Swapping residues in a nanobody against a bacterial pyrophosphokinase

The target is 2-amino-4-hydroxy-6-hydroxymethyldihydropteridine pyrophosphokinase from Prevotellaceae, possibly one domain of it: MSKKRQLILALGTNHHRQENMRLAQAHLHDLLRDIEFSSSALTAAIGEFPGTYLNCVGRATTSLMLCELQTKFKAIEASCGDSREKREAGCIEMDIDILKYGEERLHEADWDRAYIQRLLIELYSR
The starting nanobody, numbered straight along the chain shown: QVQLVESGGGLVQAEGSLRLSCLVSGDVPVTLEMGWYRQAPGKQREFVARIYLNGSTGYADSVRGRFTISKDNSKKTLYLQMGSLQPEDTAVYYCRLDGFRQYWGQGTQVTVSS

This is the structural model for those sequences.
Amino acid sequence: MSKKRQLILALGTNHHRQENMRLAQAHLHDLLRDIEFSSSALTAAIGEFPGTYLNCVGRATTSLMLCELQTKFKAIEASCGDSREKREAGCIEMDIDILKYGEERLHEADWDRAYIQRLLIELYSR
Amino acid sequence: QVQLVESGGGLVQAEGSLRLSCLVSGDVPVTLEMGWYRQAPGKQREFVARIYLNGSTGYADSVRGRFTISKDNSKKTLYLQMGSLQPEDTAVYYCRLDGFRQYWGQGTQVTVSS
Repeated sequence: MSKKRQLILALGTNHHRQENMRLAQAHLHDLLRDIEFSSSALTAAIGEFPGTYLNCVGRATTSLMLCELQTKFKAIEASCGDSREKREAGCIEMDIDILKYGEERLHEADWDRAYIQRLLIELYSR
Repeated sequence: QVQLVESGGGLVQAEGSLRLSCLVSGDVPVTLEMGWYRQAPGKQREFVARIYLNGSTGYADSVRGRFTISKDNSKKTLYLQMGSLQPEDTAVYYCRLDGFRQYWGQGTQVTVSS
């Protein structure tokens, strides 16, 4: 049996926000049966494009290897309409980042963002 | 500055019990979970037990039913009650605080003789 590891995810979208968040969460629930999500929260866009991002965080356990997760998450992003061309134009249909995999911290800068911290406190307080 | 200090380790006979304590000192950061890990000689550090911010708990299969994690927020202390101890429980036990920053204690030795 493969070892189960702790997983923390961050999801963000600035285009078709509610629909893409719903779709991504459904796909992630199918992949990670024990996943729990925070509420979704709006943040201001970073950079020059107008608009707002819808964000949430999630936690789960997994026996999948990190590379397998990354491959599957890219497929979920694509199913929401993500593409390199759209990202270059500032359109983020869905972005799924791994913040923690087992004992490993990823995307270290995100751990300092106030909205990430608030959503994680919410999730872990339930 | 945050420090984690474990205590309560020692030598105990098989089937015995110990209670480990971990005092969190300094300005206590926001904590998402706390836990206990252990490392036996020649082995990798392994998860033992965790307690989340909301009080829910999780255990490694090897200790489920024998060990109980708890915390006392007023005393800033994490506990591990270890019962039905066996020689394979012999290890250095580490306290961990996992939040926006991660902290480890220096460990306390538990030795279970047959």
Nothing here was measured in a lab: the structures are computed models, and each swap's effect was called from how convincing the predicted interface looked.

V28I/T31I changed two CDR1 residues in the starting nanobody. Predicted affinity was about the same, so the starting design stayed as the parent sequence. Neither side chain had a steady contact with the target before or after, which probably explains the small effect. Elsewhere, binder R50 lost its packing on target Q6, and binder D98 came near target E103, a like charge.

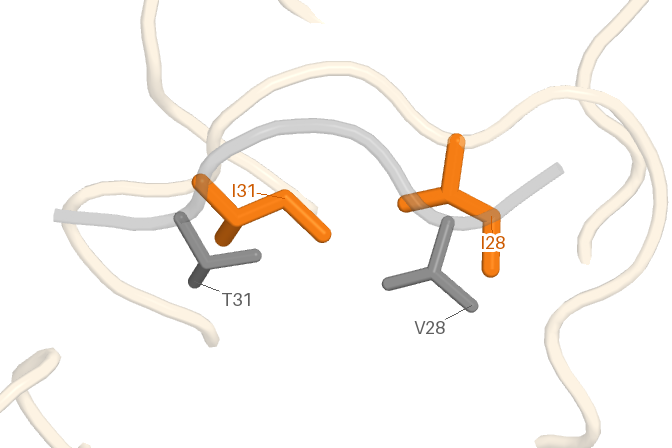
V28I/T31I, with old side chains in gray and new ones in orange; target residues would be blue, but none is close enough to be drawn. Dashes in these pictures mark polar contacts in a single prediction; the discussion ignores those that don't recur across predictions.

D98E/Q102G changed two CDR3 residues. Predicted affinity fell by a large margin, and the parent sequence was kept. D98 had formed salt bridges with target K100 and R105, while Q102 packed on R105. E98 kept the negative charge on a longer side chain, but the variant's modelled pose was too uncertain to read its contacts. One likely factor is that glycine has no side chain with which to cover R105.

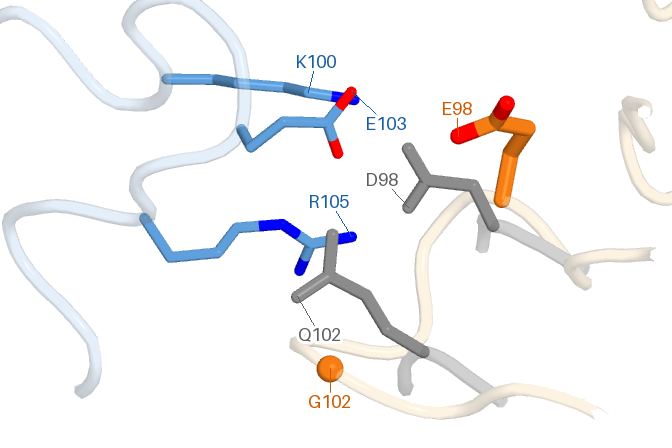
D98E/Q102G laid onto the earlier design's pose, with target K100, E103 and R105.

F100N/Q102G, both in CDR3, is expected to hurt, so the parent sequence stayed. F100 had packed on target Q117 and I121, and Q102 on target R105. The model could not place the variant reliably. Asparagine is polar and smaller than phenylalanine, so it was probably a poor match for I121, though the glycine at 102 may have contributed too.

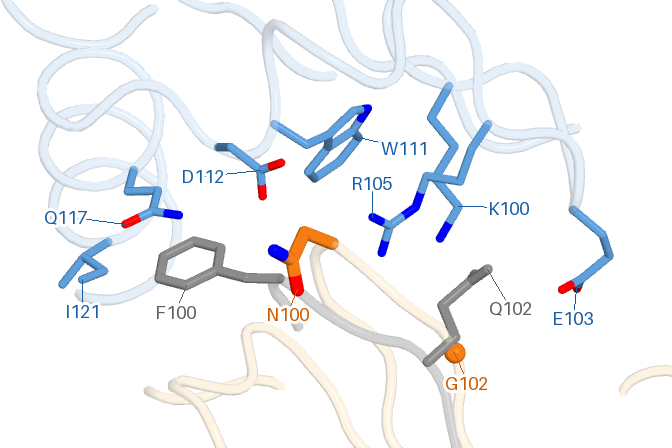
F100N/Q102G laid onto the earlier design's pose, with target K100, E103, R105, W111, D112, Q117 and I121.

V30I/Q102H paired a CDR1 swap with a CDR3 swap. It was disfavored by the calculation and not carried forward. V30 had packed on target I121 and Q102 on target R105. Isoleucine is only slightly larger than valine and just as greasy, so the chemistry at position 30 gives no obvious reason for the drop. The new contacts could not be read with confidence, and the two swaps can't be separated.

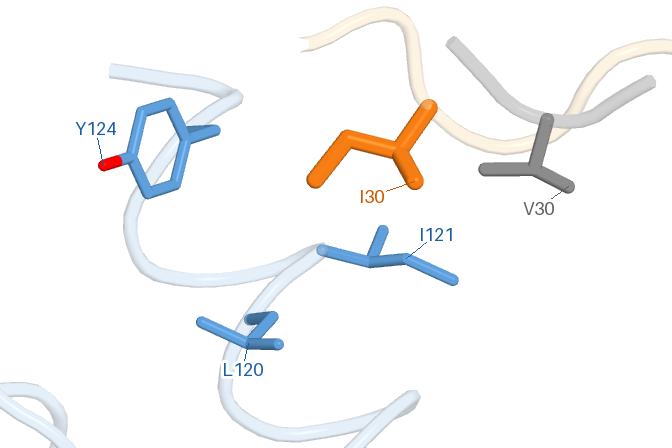
The V30I swap, with target L120, I121 and Y124.

P29N was a single swap in CDR1. Predicted affinity was lower, and the parent sequence was retained. P29 had no steady contact with the target, and the variant's own placement was doubtful, so the contacts don't explain this result. Proline does restrict the backbone more than asparagine, so a change in loop shape is possible, but nothing here demonstrates it.

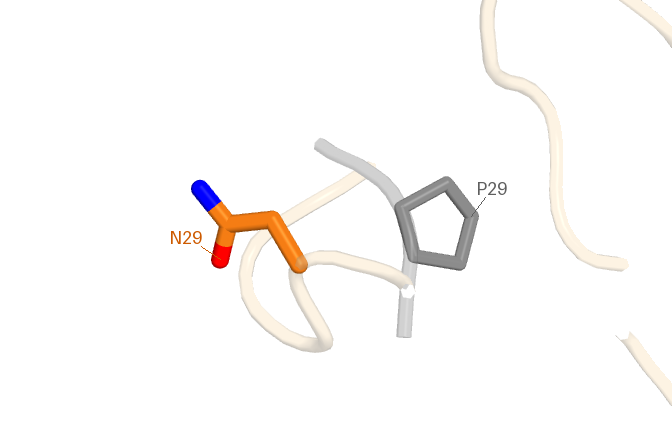
P29N laid onto the earlier design's pose; no target residue is close enough to be drawn.

E33Q/F100I combined a CDR1 swap with one in CDR3. Predicted affinity fell, leaving the parent sequence unchanged. E33 had no steady contact at this stage, whereas F100 packed on target Q117 and I121. Isoleucine is still hydrophobic but lacks the aromatic ring, which may be what this spot missed. The variant's contacts were not dependable, and the loss of charge at 33 can't be ruled out as a cause.

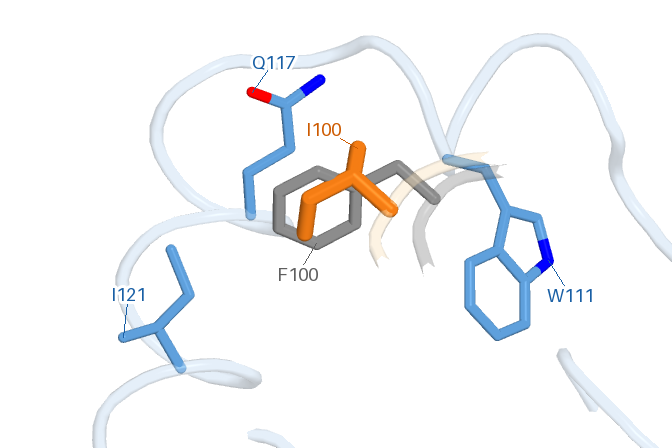
The F100I swap, with target W111, Q117 and I121.

Y52W/Q102I touched CDR2 and CDR3. It is expected to help, and both swaps were carried into the new parent sequence. Y52 had H-bonded to target Q6 and packed on target Y124; W52 gave up the H-bond but kept the packing. I102 still packed on target R105, as Q102 had. A larger aromatic face against Y124 may have outweighed the lost H-bond, but the two swaps were never tested apart.

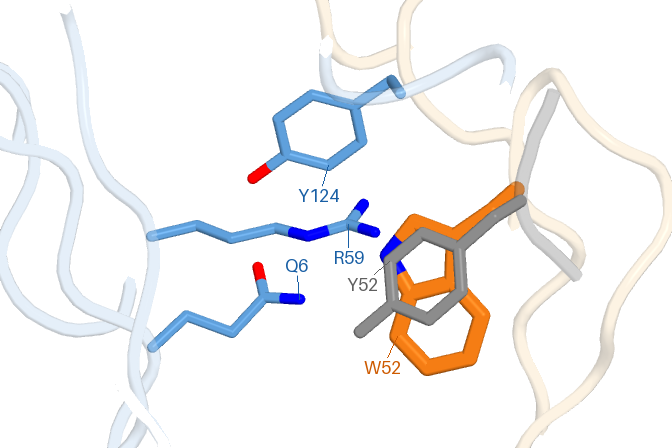
The Y52W swap, with target Q6, R59 and Y124.

V28I/L53I, in CDR1 and CDR2, was disfavored by the calculation, so the parent sequence carried on without it. V28 had no steady target contact, while L53 packed on target Y124. Leucine and isoleucine have the same size and greasiness and differ only in branching, so the contacts offer no clear reason. The variant's pose was also too unsure to show what I53 touched.

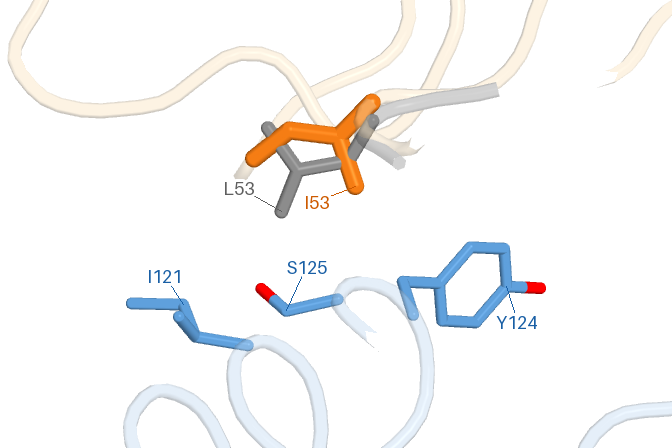
The L53I swap, with target I121, Y124 and S125.

V28I/P29N changed two neighbors in CDR1. Predicted affinity barely moved, and the parent sequence was kept. Neither residue had a steady target contact before or after. Elsewhere the changes were mixed: binder L53 gained packing on target S125 and binder D98 moved away from the like charge of target E103, but binder R96 lost its salt bridge with E103. Those trades may roughly have cancelled out.

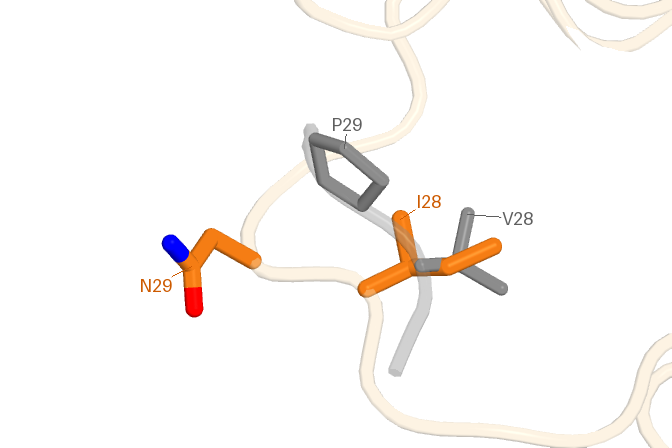
V28I/P29N; no target residue is close enough to be drawn.

V30N/G99L paired CDR1 with CDR3. Predicted affinity was much lower, and neither swap was kept. V30 had packed on target I121, and the backbone of G99 had H-bonded to target R105. A polar asparagine is a poor partner for I121, which probably contributed. Leucine also put bulk where there had been no side chain, and with no reliable pose the two effects can't be told apart.

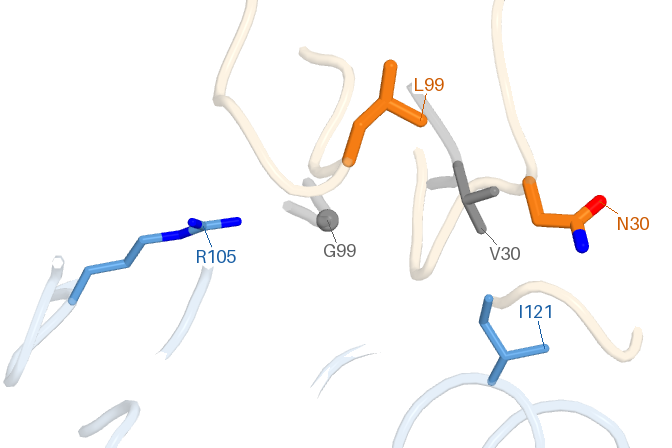
V30N/G99L, with target R105 and I121.

L53G/N54R changed adjacent CDR2 residues. It is expected to hurt badly, so the parent sequence stood. L53 had packed on target Y124. N54 had shared a backbone-to-backbone H-bond with Y124, used its side chain to H-bond to the backbone of target R126, and packed on S125 and R126. The variant could not be placed reliably. Arginine would bring a positive charge toward R126, a plausible source of repulsion, and glycine removed the packing side chain at 53.

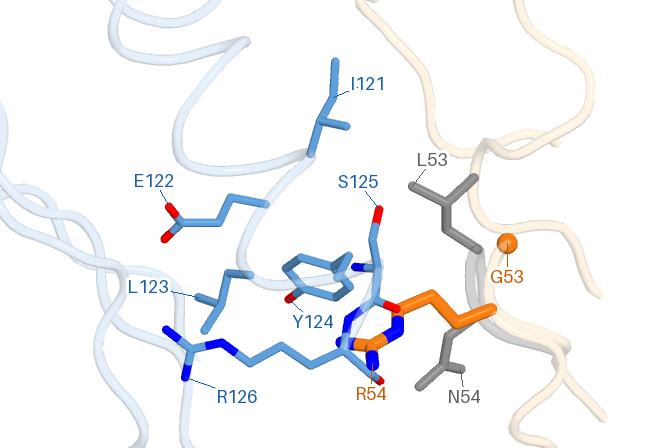
L53G/N54R laid onto the earlier design's pose, with target I121, E122, L123, Y124, S125 and R126.

G99S was a single CDR3 swap. Predicted affinity rose by a large margin, and S99 joined the parent sequence. The backbone H-bond from position 99 to target R105 was there before and after, so the serine itself showed no new contact. Around it, binder R96 gained an H-bond to the backbone of target E103, and D98 no longer sat near that like charge. Binder L32 lost its packing on target L120, however, so the contacts only partly account for such a big gain.

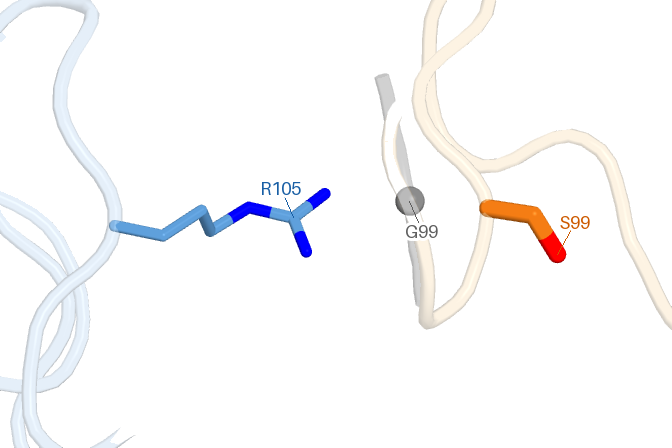
The G99S swap, with target R105.

E33L/R50N altered CDR1 and CDR2 together. Predicted affinity dropped sharply, and the parent sequence was unchanged. In that parent, E33 formed a salt bridge with target K100, and R50 formed one with target E103. L33 made only slight contact with K100, and N50 had no steady contact at all. Losing two opposite-charge pairs is the likely reason, although the pair doesn't show which one mattered more.

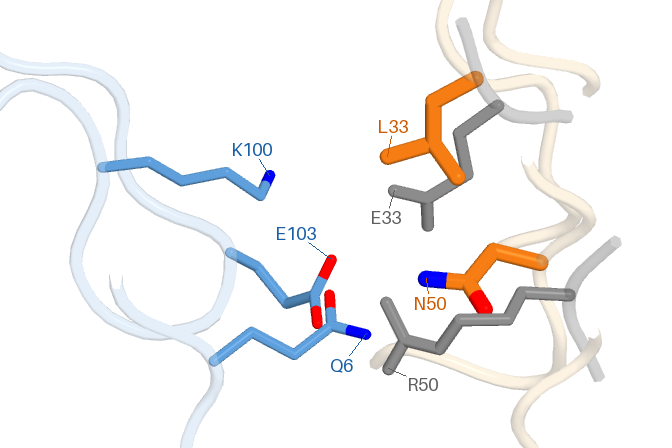
E33L/R50N, with target Q6, K100 and E103.

R96K/R101A changed two CDR3 arginines. The calculation strongly disfavored it, and both arginines were retained. The R96 side chain had H-bonded to the backbone of target E103, and R101 had formed a salt bridge with target D112. K96 was still positive but found no steady contact, while A101 only grazed target R105. Alanine can't replace a charge, so the lost pairing with D112 probably mattered, alongside the lost H-bond.

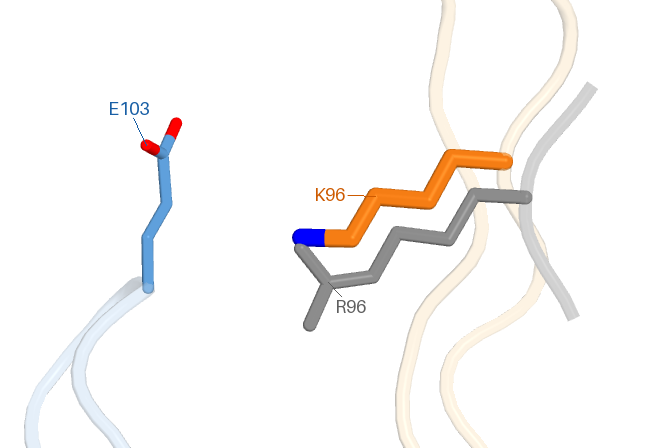
The R96K swap, with target E103.

L32N/R101L joined a CDR1 swap to one in CDR3. Predicted affinity was far lower, so the parent sequence continued as before. L32 had packed on target Y124, and R101 had paired with target D112. Asparagine is polar where a greasy side chain had packed, and leucine carries no charge to meet D112. Either could have hurt, and the variant's modelled contacts were not firm enough to decide.

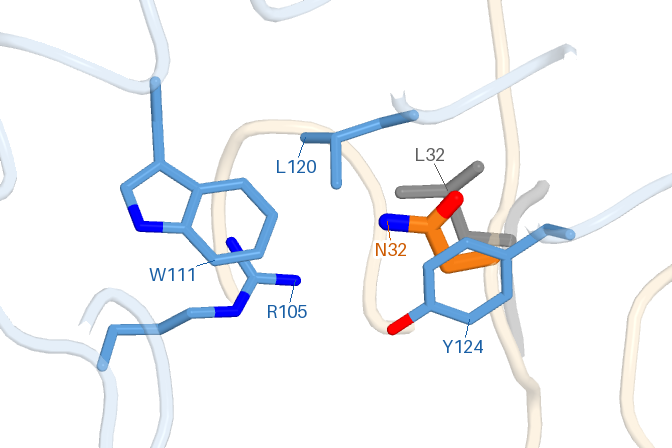
The L32N swap laid onto the earlier design's pose, with target R105, W111, L120 and Y124.

V28I was tried alone in CDR1. It is expected to hurt, and V28 was kept. Neither valine nor isoleucine had a steady contact with the target, so the interface offers no explanation. The same swap had looked neutral in two earlier pairs, but those were built on earlier parent sequences, so its effect may depend on its surroundings.

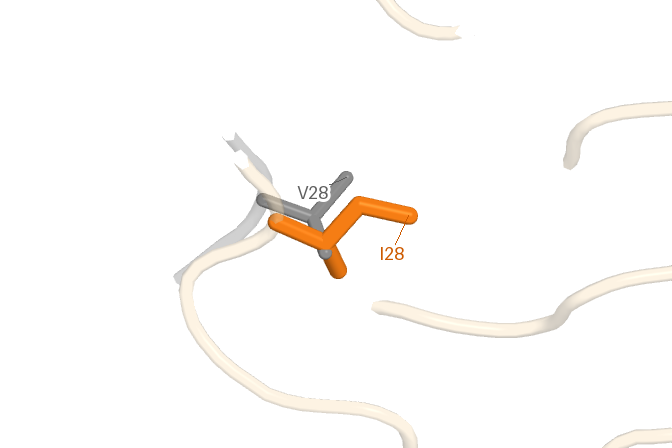
The V28I swap; no target residue is close enough to be drawn.

P29N/L53I combined swaps in CDR1 and CDR2. Predicted affinity was higher, and both were carried forward. N29, like P29, had no steady target contact. I53 kept its packing on target Y124 but lost target S125. Elsewhere, binder L32 packed on target L120, binder F47 packed on target E103, and the N54 side chain H-bonded to the backbone of Y124. The added greasy contact at L120 may have helped, though binder D98 lost its salt bridge with target K100.

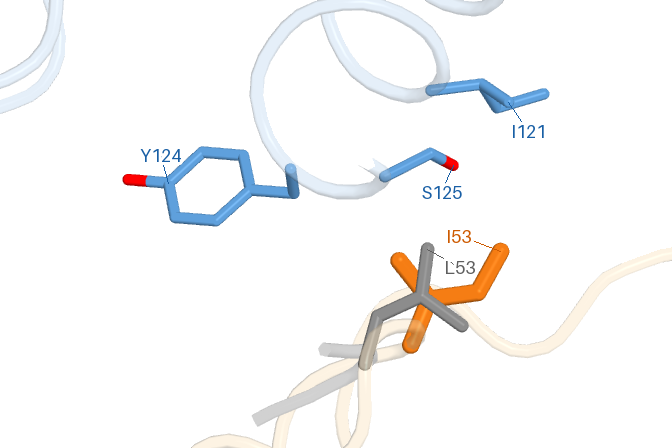
The L53I swap, with target I121, Y124 and S125.

E33R/F100G changed CDR1 and CDR3. Predicted affinity fell steeply, and the parent sequence was kept. E33 had formed a salt bridge with target K100. F100 had packed on target W111, Q117, L120 and I121, with its backbone H-bonded to target R105. Glycine removed the whole aromatic side chain, and arginine put a positive charge where a negative one had met K100. Both are likely to have cost something, but no trustworthy pose emerged to separate them.

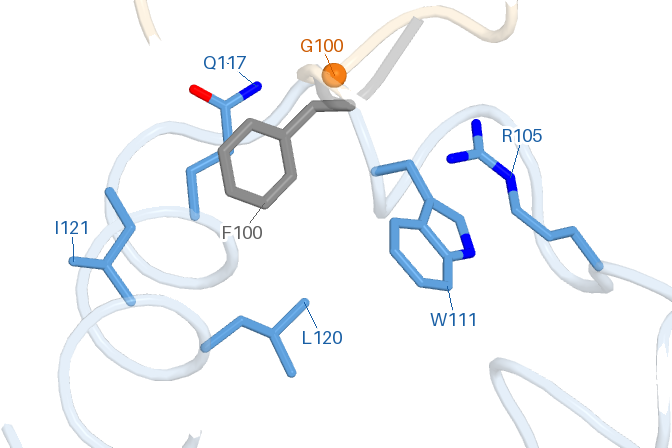
The F100G swap laid onto the earlier design's pose, with target R105, W111, Q117, L120 and I121.

E33W/R101S again paired CDR1 with CDR3. It was heavily disfavored by the calculation and not adopted. W33 packed on target I8, K100, W111 and Y124, more residues than E33 had touched, but the salt bridge with K100 was gone. R101 had no steady contact in this parent, and S101 only brushed target R105. Binder L32 also lost its packing on target L120 and Y124, so the tryptophan's new contacts probably came at the expense of its neighbor's.

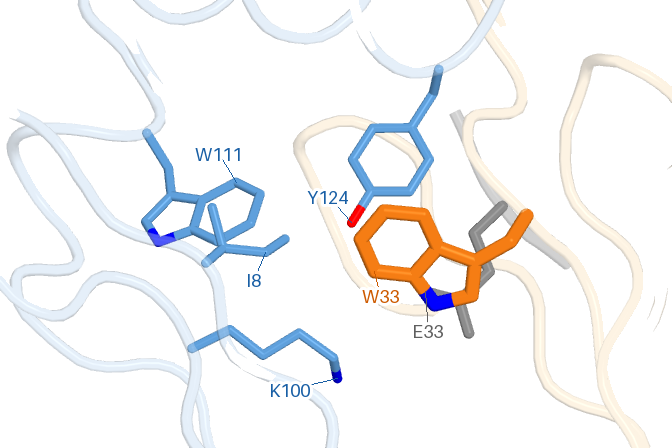
The E33W swap, with target I8, K100, W111 and Y124.

The best design overall was therefore the parent sequence left by P29N/L53I, which carries P29N, Y52W, L53I, G99S and Q102I, and whose predicted affinity is far higher than the starting nanobody's: QVQLVESGGGLVQAEGSLRLSCLVSGDVNVTLEMGWYRQAPGKQREFVARIWINGSTGYADSVRGRFTISKDNSKKTLYLQMGSLQPEDTAVYYCRLDSFRIYWGQGTQVTVSS

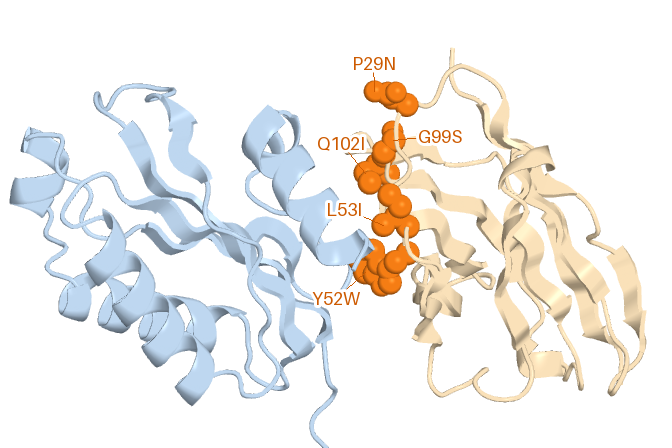
The whole final complex, with the target in pale blue, the binder in pale orange, and the side chains that differ from the start as orange spheres.

Taken together, the predictions favor a binder that sets greasy and aromatic side chains against the target's helices and well-matched charges against its K100 to R105 stretch. Position 100 appears to want phenylalanine: asparagine, isoleucine and glycine all came with losses, though always beside another swap. V30 and L32 suit the surface around I121, L120 and Y124, and asparagine at either came with a large drop. Tryptophan at 52 and isoleucine at 53 both pack on Y124 in the best design, but I53 rose with P29N and fell with V28I, so it is not a safe swap everywhere.

For charge, the predictions favor E33 facing K100, R50 facing E103, and D98 facing R105. Every replacement tried at 33 (glutamine, leucine, arginine, tryptophan) came with a loss, always in a pair. R96 and R101 also look worth keeping, with the same caution. N54 is best left as it is, since its side chain H-bonds to the target's backbone.

At 102, isoleucine came with a gain, while glycine and histidine came with losses. Serine at 99 has the clearest support, because it was tested alone, even if its contacts don't fully say why. The things to avoid are polar residues where the binder packs on I121, glycine in place of a packing side chain, and the loss or reversal of a paired charge. Residues that never touch the target still deserve care: V28I and P29N each lowered predicted affinity when tried alone.